# Nanobody substitutions against a bacterial four-helix bundle

The target is a bacterial four-helix bundle protein, possibly one domain of a longer chain. The site is a helical surface combining aliphatic side chains with tyrosines and charged residues. The binder is a 122-residue nanobody, numbered sequentially rather than by an antibody scheme.

Target sequence: MHNLRKLDVYAKELEVVGEVYKLTKGFPKEELFGLTSQLRRAVTSVVLNIAEGSGCGSDKEFLKFLSCALRSKHEVTACLGIALKLGYTNKETIKKLESNLEEISSMIIGLGRSLRKKV

Starting nanobody: EVQLQASGGGLVQAGGSLRLSCAASGSFIDILRMAWYRQSPGKERELVAKSMQGDISYADSVKGRFTISNDAAKNTVDLQMNSLKPEDTAVYYCNAFPLKYRGGKVVLESVWGQGTQVTVSS

The two are predicted to dock like this:
Amino acid sequence: MHNLRKLDVYAKELEVVGEVYKLTKGFPKEELFGLTSQLRRAVTSVVLNIAEGSGCGSDKEFLKFLSCALRSKHEVTACLGIALKLGYTNKETIKKLESNLEEISSMIIGLGRSLRKKV
Amino acid sequence: EVQLQASGGGLVQAGGSLRLSCAASGSFIDILRMAWYRQSPGKERELVAKSMQGDISYADSVKGRFTISNDAAKNTVDLQMNSLKPEDTAVYYCNAFPLKYRGGKVVLESVWGQGTQVTVSS
């Protein structure tokens, strides 16, 4: 039952993780423990919360992890906005990344609604 | 391939201390979660302590007695076990979620170390 959700949103988030690690390699080295670290932590938190939540025996626990994943996604979006403002990247470079993040948000929200109906 | 090596177990009297160490080796981008589990004979494996991106948590039965700590530079996680009780006797396993490349794609798959025996005599 959860394998299908695991494949879709989980696989898409892992693609986003790879793109963020590639993107942040180009950030100034003085950001290594600043914006780079924050962005990498936020994007990996999304995938960790999805993975840990899908392994729970309880829909109520899964909902808690999905809320954390969505909050972490919003942090990714905020960090990308900071990187744009500081000139570390540009809109064209992150266009696909932003599109994938919005799709992941929709998947998380839709999954949360489905779980609440069953409760 | 990521491998976990656990060490530091042994025999100790009740009230004593032991320090377990788990080292990750192999090819990976980062380790996103490290944890210690234990399993007593005839019981299911249970979570003892975990460290996930700076968030640390413990099983109620070990709070105040056990401390988990990481060294990201060495890719190790240690479990300091104080005030040991006979009930803590178990095989202790480390577990990790490494982030790694496979065929040009990023994957995240759980890995288990081999256990280390902890025996607490009364």

All structures are predicted, and every binding outcome is computed from them rather than measured.

In the starting model, the binder's Ile29 (CDR1) and Leu99 (CDR3) share target Tyr21, while its Leu32 (CDR1), Met52 and Gln53 (CDR2) gather around target Leu48. Binder Lys50 forms a salt bridge with target Glu52. Each round modifies the best design so far and is compared with it.

## The CDR3 loop

Round 1 introduces P98V, which on this prediction would make binding stronger. Neither proline nor valine touches the target steadily, so any benefit is probably indirect, perhaps through a freer CDR3 backbone. Binder Asp30 gains packing on target Tyr21, while binder Leu108 loses a backbone hydrogen bond to target Tyr10. P98V is kept.

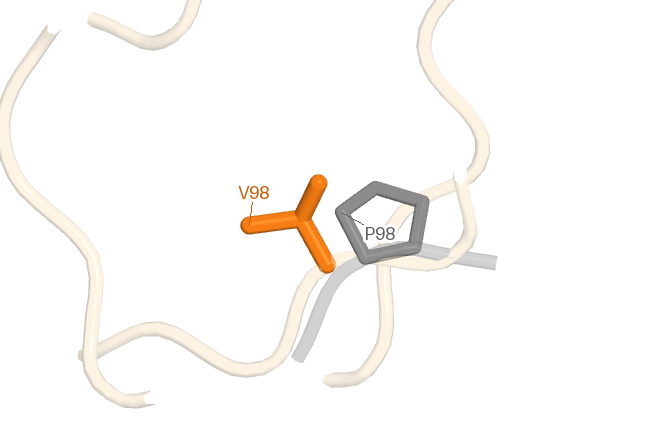
P98V, with no target residue near enough to draw; close-ups show old side chains in gray, new ones in orange and target residues in blue. Throughout, dashed lines are the polar contacts of just the one model drawn; the text follows the consensus of the predictions, so the two can differ.

In round 2, L99I/V106L is predicted to be highly unfavorable for binding. Binder Leu99 had packed on target Val17 and Tyr21, and binder Val106 had grazed target Leu14 and Gly18. The variant cannot be placed reliably, so its contacts and each substitution's share are unknown.

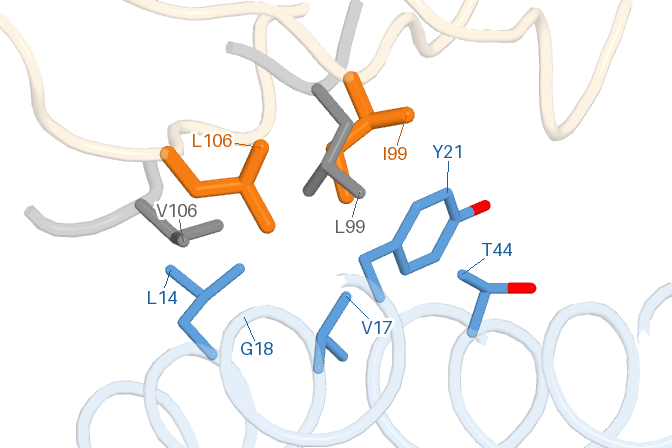
L99I/V106L near target Leu14, Val17, Gly18 and Tyr21.

The short version for Y101F/L108F in round 3: much worse predicted binding. Binder Tyr101 had no stable contact, and binder Leu108 lay lightly against target Tyr10, Leu14 and Leu48. A rigid ring may fit poorly there, but no dependable pose emerges to show it.

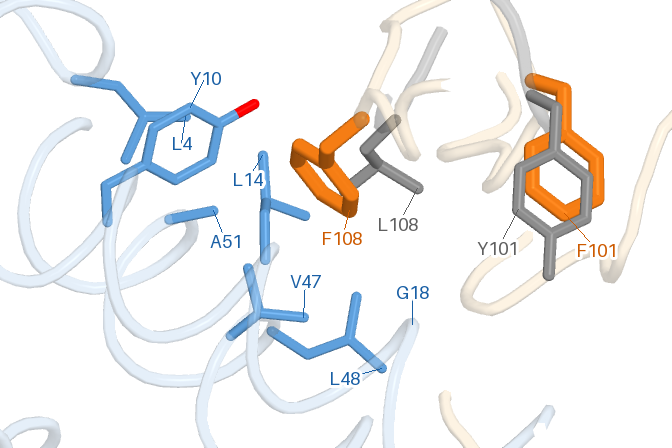
Y101F/L108F with target Tyr10, Leu14, Val47 and Leu48.

## Around target Tyr21 and Leu48

Round 4 tests D30E/F97Y, which in the model would strengthen binding. The longer Glu30 in CDR1 retains aspartate's hydrogen bond to target Tyr21, though not its packing. In CDR3, Tyr97 rests on target Leu48, which phenylalanine only brushed. Target Glu52 also gains a salt bridge from binder Arg33 and packing from binder Arg33 and Met52. These additions plausibly explain the gain, and both substitutions carry forward.

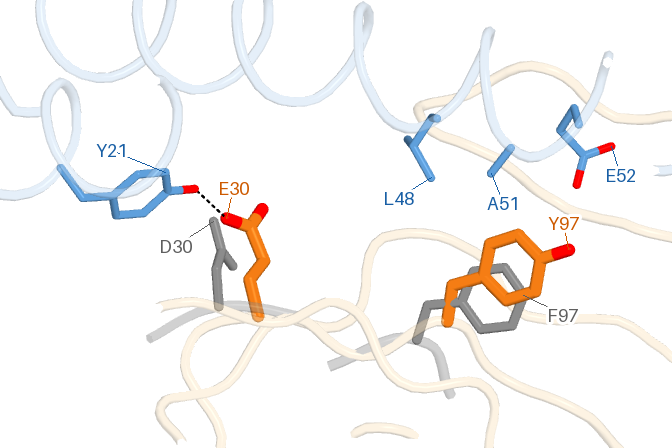
D30E/F97Y with target Tyr21, Leu48, Ala51 and Glu52.

E30I/V107S, in round 5, is computed to be very unfavorable. Binder Ile30 packs on target Tyr21 but cannot hydrogen-bond to it, and Ser107 gives up valine's marginal contact with target Leu14. Binder Ile29 leaves Tyr21 as binder Tyr101 moves against it. The lost hydrogen bond may matter, although the pair does not isolate it.

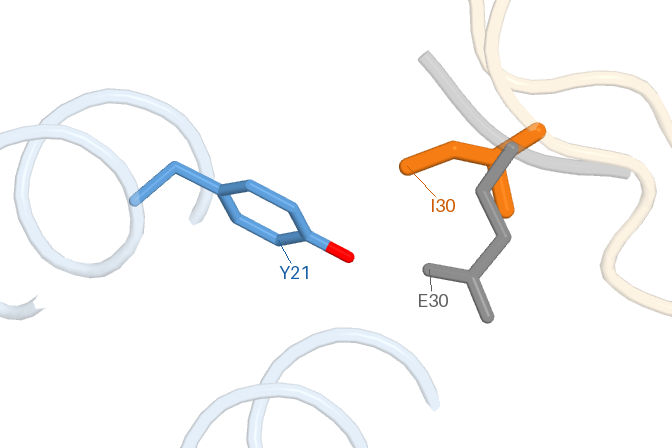
E30I beside target Tyr21.

For Q53T in round 6, the forecast is much worse binding. Binder Gln53 had hydrogen-bonded to target Arg41 and Thr44 and packed on Arg41, Ser45 and Leu48. Threonine keeps only the Arg41 packing, and binder Arg33 and Met52 stop packing on target Glu52. The short, branched side chain apparently cannot span this patch.

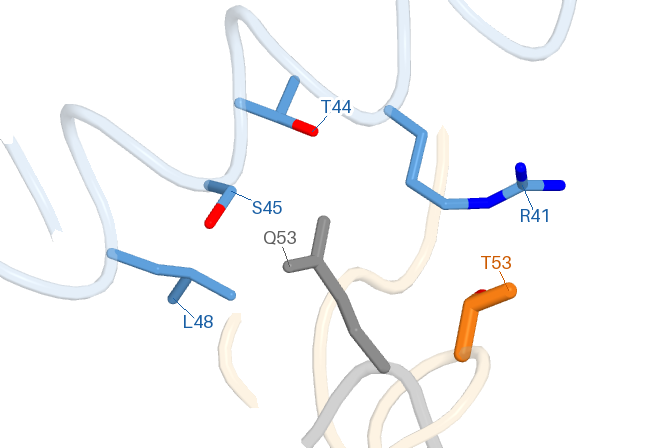
Q53T among target Arg41, Thr44, Ser45 and Leu48.

Round 7 brings L32G/I56L, which would make binding stronger on this prediction. Glycine sheds the packing of binder Leu32 on target Thr44 and nearly all of it on Leu48, while binder position 56 stays off the interface. Binder Leu108 shifts from target Val47 to Leu48, and binder Gln53 loses its bond to target Thr44. The contacts do not readily explain the gain. Both substitutions are retained.

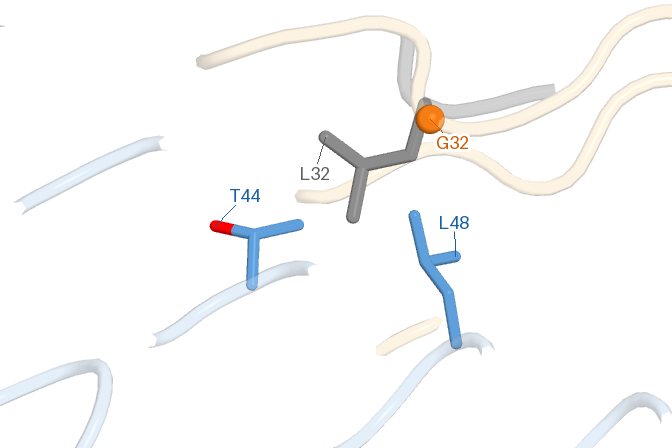
L32G next to target Thr44 and Leu48.

In round 8, Y97W/L108Y is modelled as unfavorable. Binder Tyr97 had packed on target Leu48 and Glu52, whereas tryptophan holds no steady contact. Binder Tyr108 keeps target Leu48 but exchanges Tyr10 for Ala51. Binder Leu99 and Val106 also lose target Val17 and Gly18, respectively, suggesting that the larger rings displace CDR3.

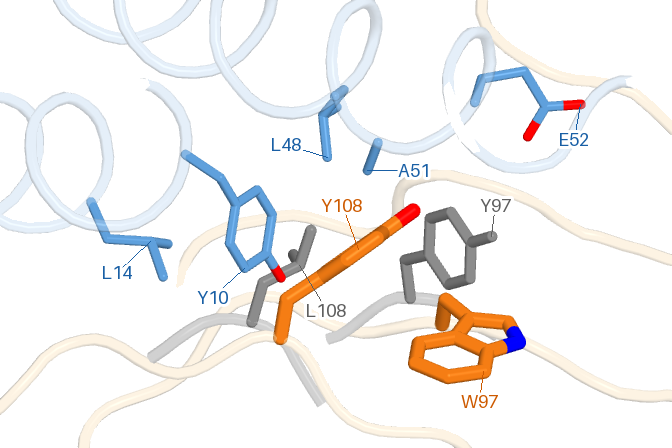
Y97W/L108Y with target Tyr10, Leu48, Ala51 and Glu52.

The short version for G32P/Y101W in round 9: likely better binding, as computed. Binder Pro32 restores packing on target Thr44 and Leu48 with a compact ring. Where binder Tyr101 only skimmed target Tyr21, tryptophan lies on Gly18 and Lys22. Glycine leaves the helix surface open, which may suit a broad indole. Either change could drive the gain, and both are kept.

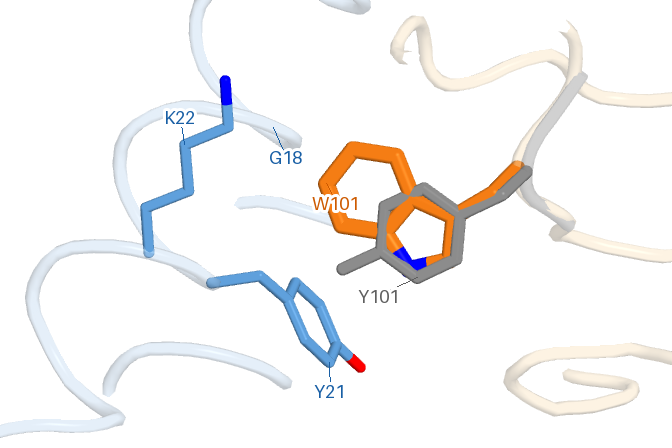
Y101W with target Gly18, Tyr21 and Lys22.

## CDR3 across the hydrophobic face

Round 10 makes Y97F/L99F, which would weaken predicted binding greatly. Without the hydroxyl, binder Phe97 keeps target Leu48 but loses Glu52. Binder Phe99 leaves target Val17 and Tyr21 for Leu14, Thr44, Val47 and Leu48. Binder Gln53 regains its bond to target Thr44, but binder Pro32 loses that residue and binder Met52 loses target Glu52. The new hydrophobic contacts seem not to compensate for those displaced.

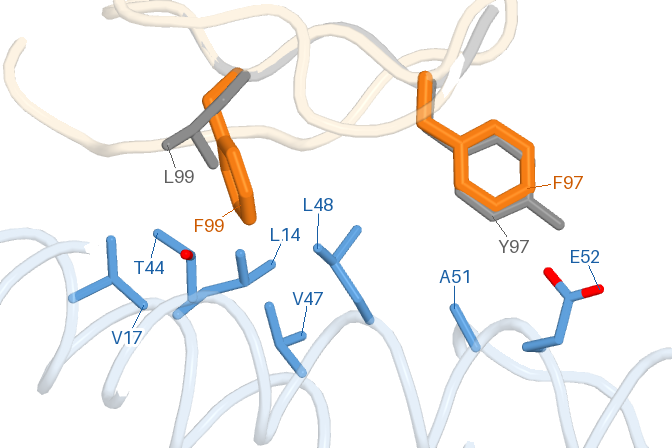
Y97F/L99F with target Leu14, Val17, Thr44, Leu48 and Glu52.

Y97R/L108D, in round 11, is predicted to be strongly unfavorable. Both replaced binder residues had packed on target Leu48, and Leu108 had also met target Tyr10 through packing and a renewed backbone hydrogen bond. Burying charges here is probably costly, even with target Glu52 available to arginine, but the pose is too uncertain to tell.

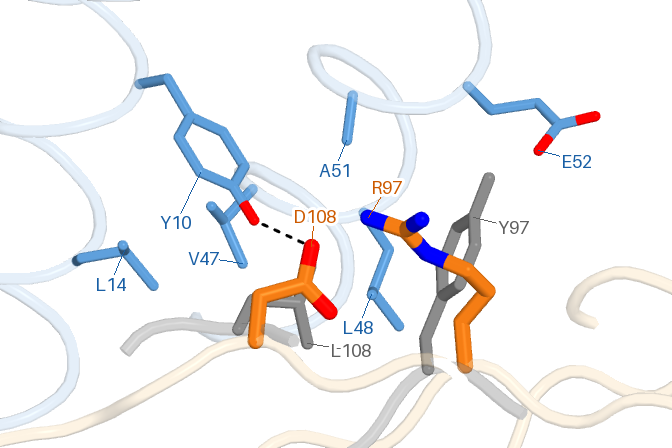
Y97R/L108D with target Tyr10, Leu14, Leu48 and Glu52.

For L99H/G104R in round 12, the computed verdict is much worse binding, with no trustworthy pose. Histidine puts a polar ring where binder Leu99 met target Val17 and Tyr21. Arginine brings positive charge to where binder Gly104 just reached target Lys22. Either could be disruptive.

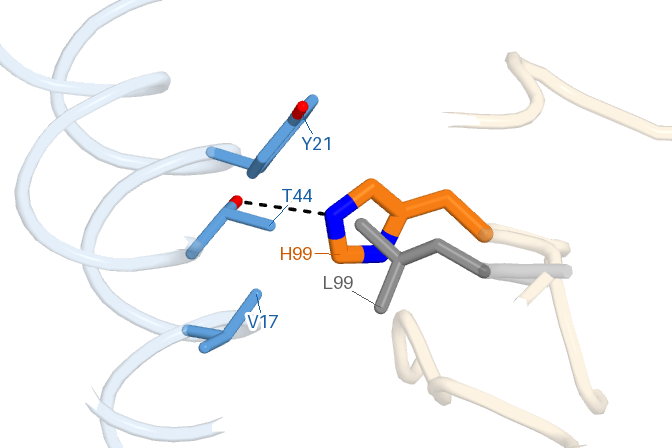
L99H near target Val17, Tyr21 and Thr44.

## The Arg41 patch and the Tyr10–Tyr21 helix

Round 13 tests Q53E/W101E, which on this prediction would make binding far weaker. Binder Glu53 preserves glutamine's packing and one of its hydrogen bonds to target Arg41, and adds one to Ser45. It loses the bond to the Arg41 backbone, probably because a carboxylate lacks the amide's donor. Binder Glu101 gives up tryptophan's contacts with target Gly18 and Lys22, and binder Val106 leaves target Val17, so both sites may contribute.

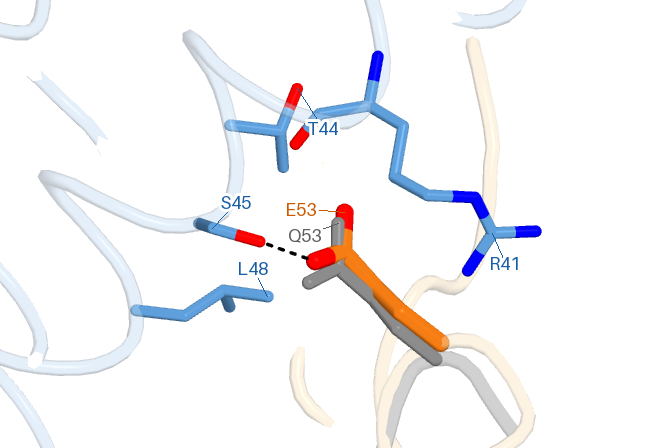
Q53E with target Arg41, Thr44, Ser45 and Leu48.

In round 14, Q53Y/L108I is expected to be very unfavorable for binding. Binder Tyr53 packs on target Arg41 and Thr44 without glutamine's hydrogen bonds. Binder Ile108 moves from target Tyr10 and Leu48 to Leu14 and Val47, losing its backbone bond. Binder Leu99 also slips from target Val17 toward Thr44. Packing alone appears to be a poor replacement for the polar links.

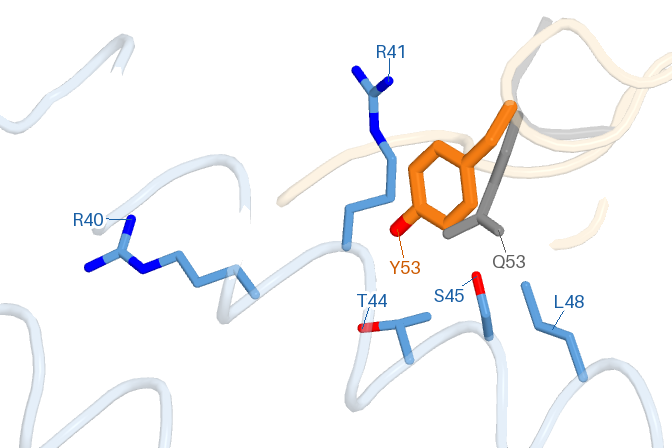
Q53Y with target Arg40, Arg41, Thr44, Ser45 and Leu48.

The short version for L99I, alone in round 15: worse predicted binding. Isoleucine packs on target Thr44 instead of Val17 and Tyr21, and binder Leu108 loses target Leu48. The two side chains are isomers, so shape probably matters more than hydrophobicity here, consistent with the earlier variants at position 99.

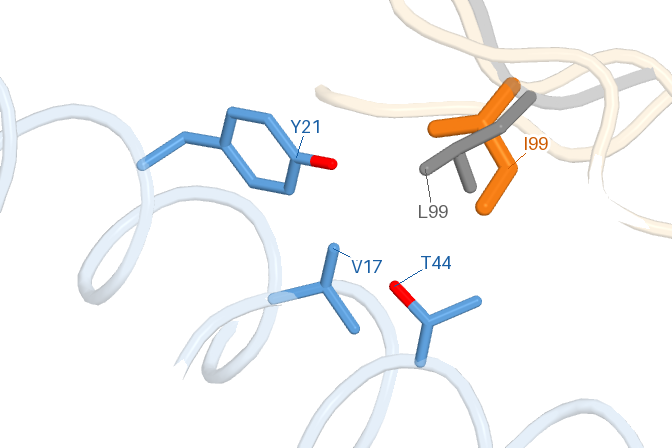
L99I among target Val17, Tyr21 and Thr44.

Round 16 introduces I29P/L108D, which in the model would weaken binding sharply. Proline replaces the CDR1 isoleucine that packed on target Tyr21, and aspartate replaces the leucine against target Tyr10 and Leu48. As in round 11, no reliable pose results. The shared L108D is suspect but is never tested alone.

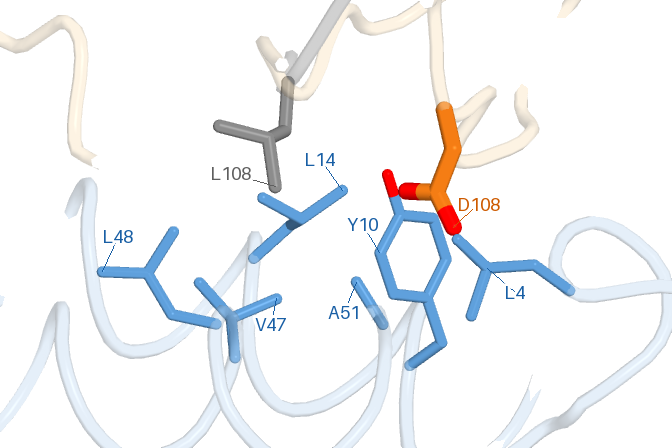
L108D laid onto the earlier design's pose, near target Tyr10, Leu14, Val47 and Leu48.

I29W, in round 17, is predicted to be unfavorable. Binder Trp29 still packs on target Tyr21, but binder Leu99 loses both Val17 and Tyr21. On target Glu52, packing from binder Lys50 replaces that from binder Met52. The indole may crowd Leu99 off the surface they share.

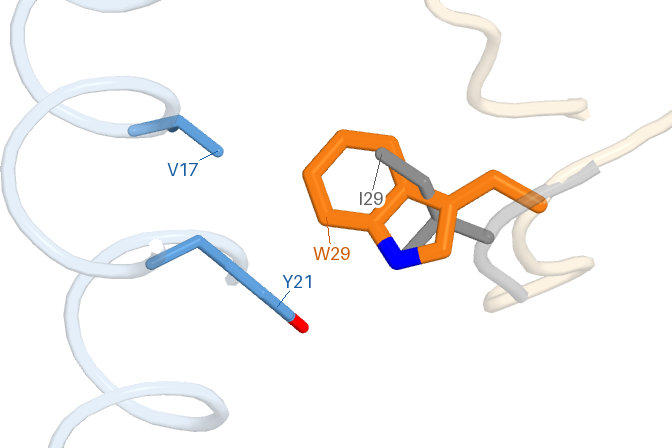
I29W beside target Val17 and Tyr21.

## The complete interface

The best design overall comes from round 9 and carries D30E/L32P/I56L/F97Y/P98V/Y101W. Its interface is confidently modelled, and its predicted binding is far better than that of the starting nanobody.

Final nanobody: EVQLQASGGGLVQAGGSLRLSCAASGSFIEIPRMAWYRQSPGKERELVAKSMQGDLSYADSVKGRFTISNDAAKNTVDLQMNSLKPEDTAVYYCNAYVLKWRGGKVVLESVWGQGTQVTVSS

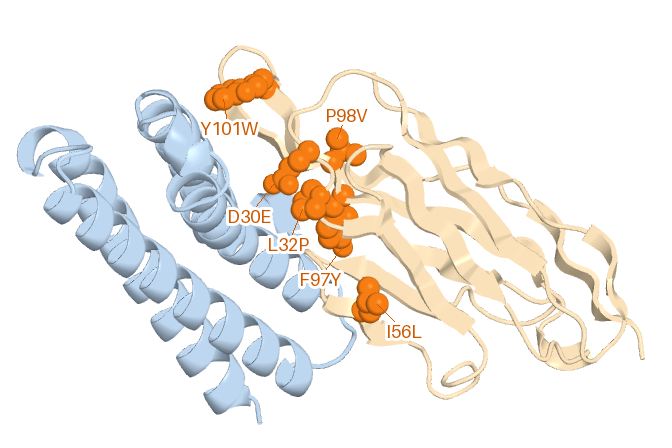
The final complex, with the target in pale blue, the binder in pale orange and side chains that differ from the start as orange spheres.

The predictions favor closely fitted hydrophobic side chains flanked by polar contacts. Single substitutions give the clearest guidance on the binder: leucine at 99 for target Val17 and Tyr21, a moderately sized isoleucine at 29 for Tyr21, and the long neutral amide of glutamine at 53 for Arg41. Valine is preferred over proline at 98, despite making no steady contact.

Paired changes support, less directly, a hydrogen-bonding glutamate at binder position 30 and tryptophan at 101 over target Gly18 and Lys22. They also support a compact proline at 32, tyrosine at 97 and leucine at 108, all on target Leu48. Binder Arg33 and Lys50 supply salt bridges to target Glu52, though neither is varied.

The models argue against bulk at binder position 29, shortening at 53, and branching near the backbone or rings at 99. More tentatively, they disfavor charges or larger rings at 97 and 108.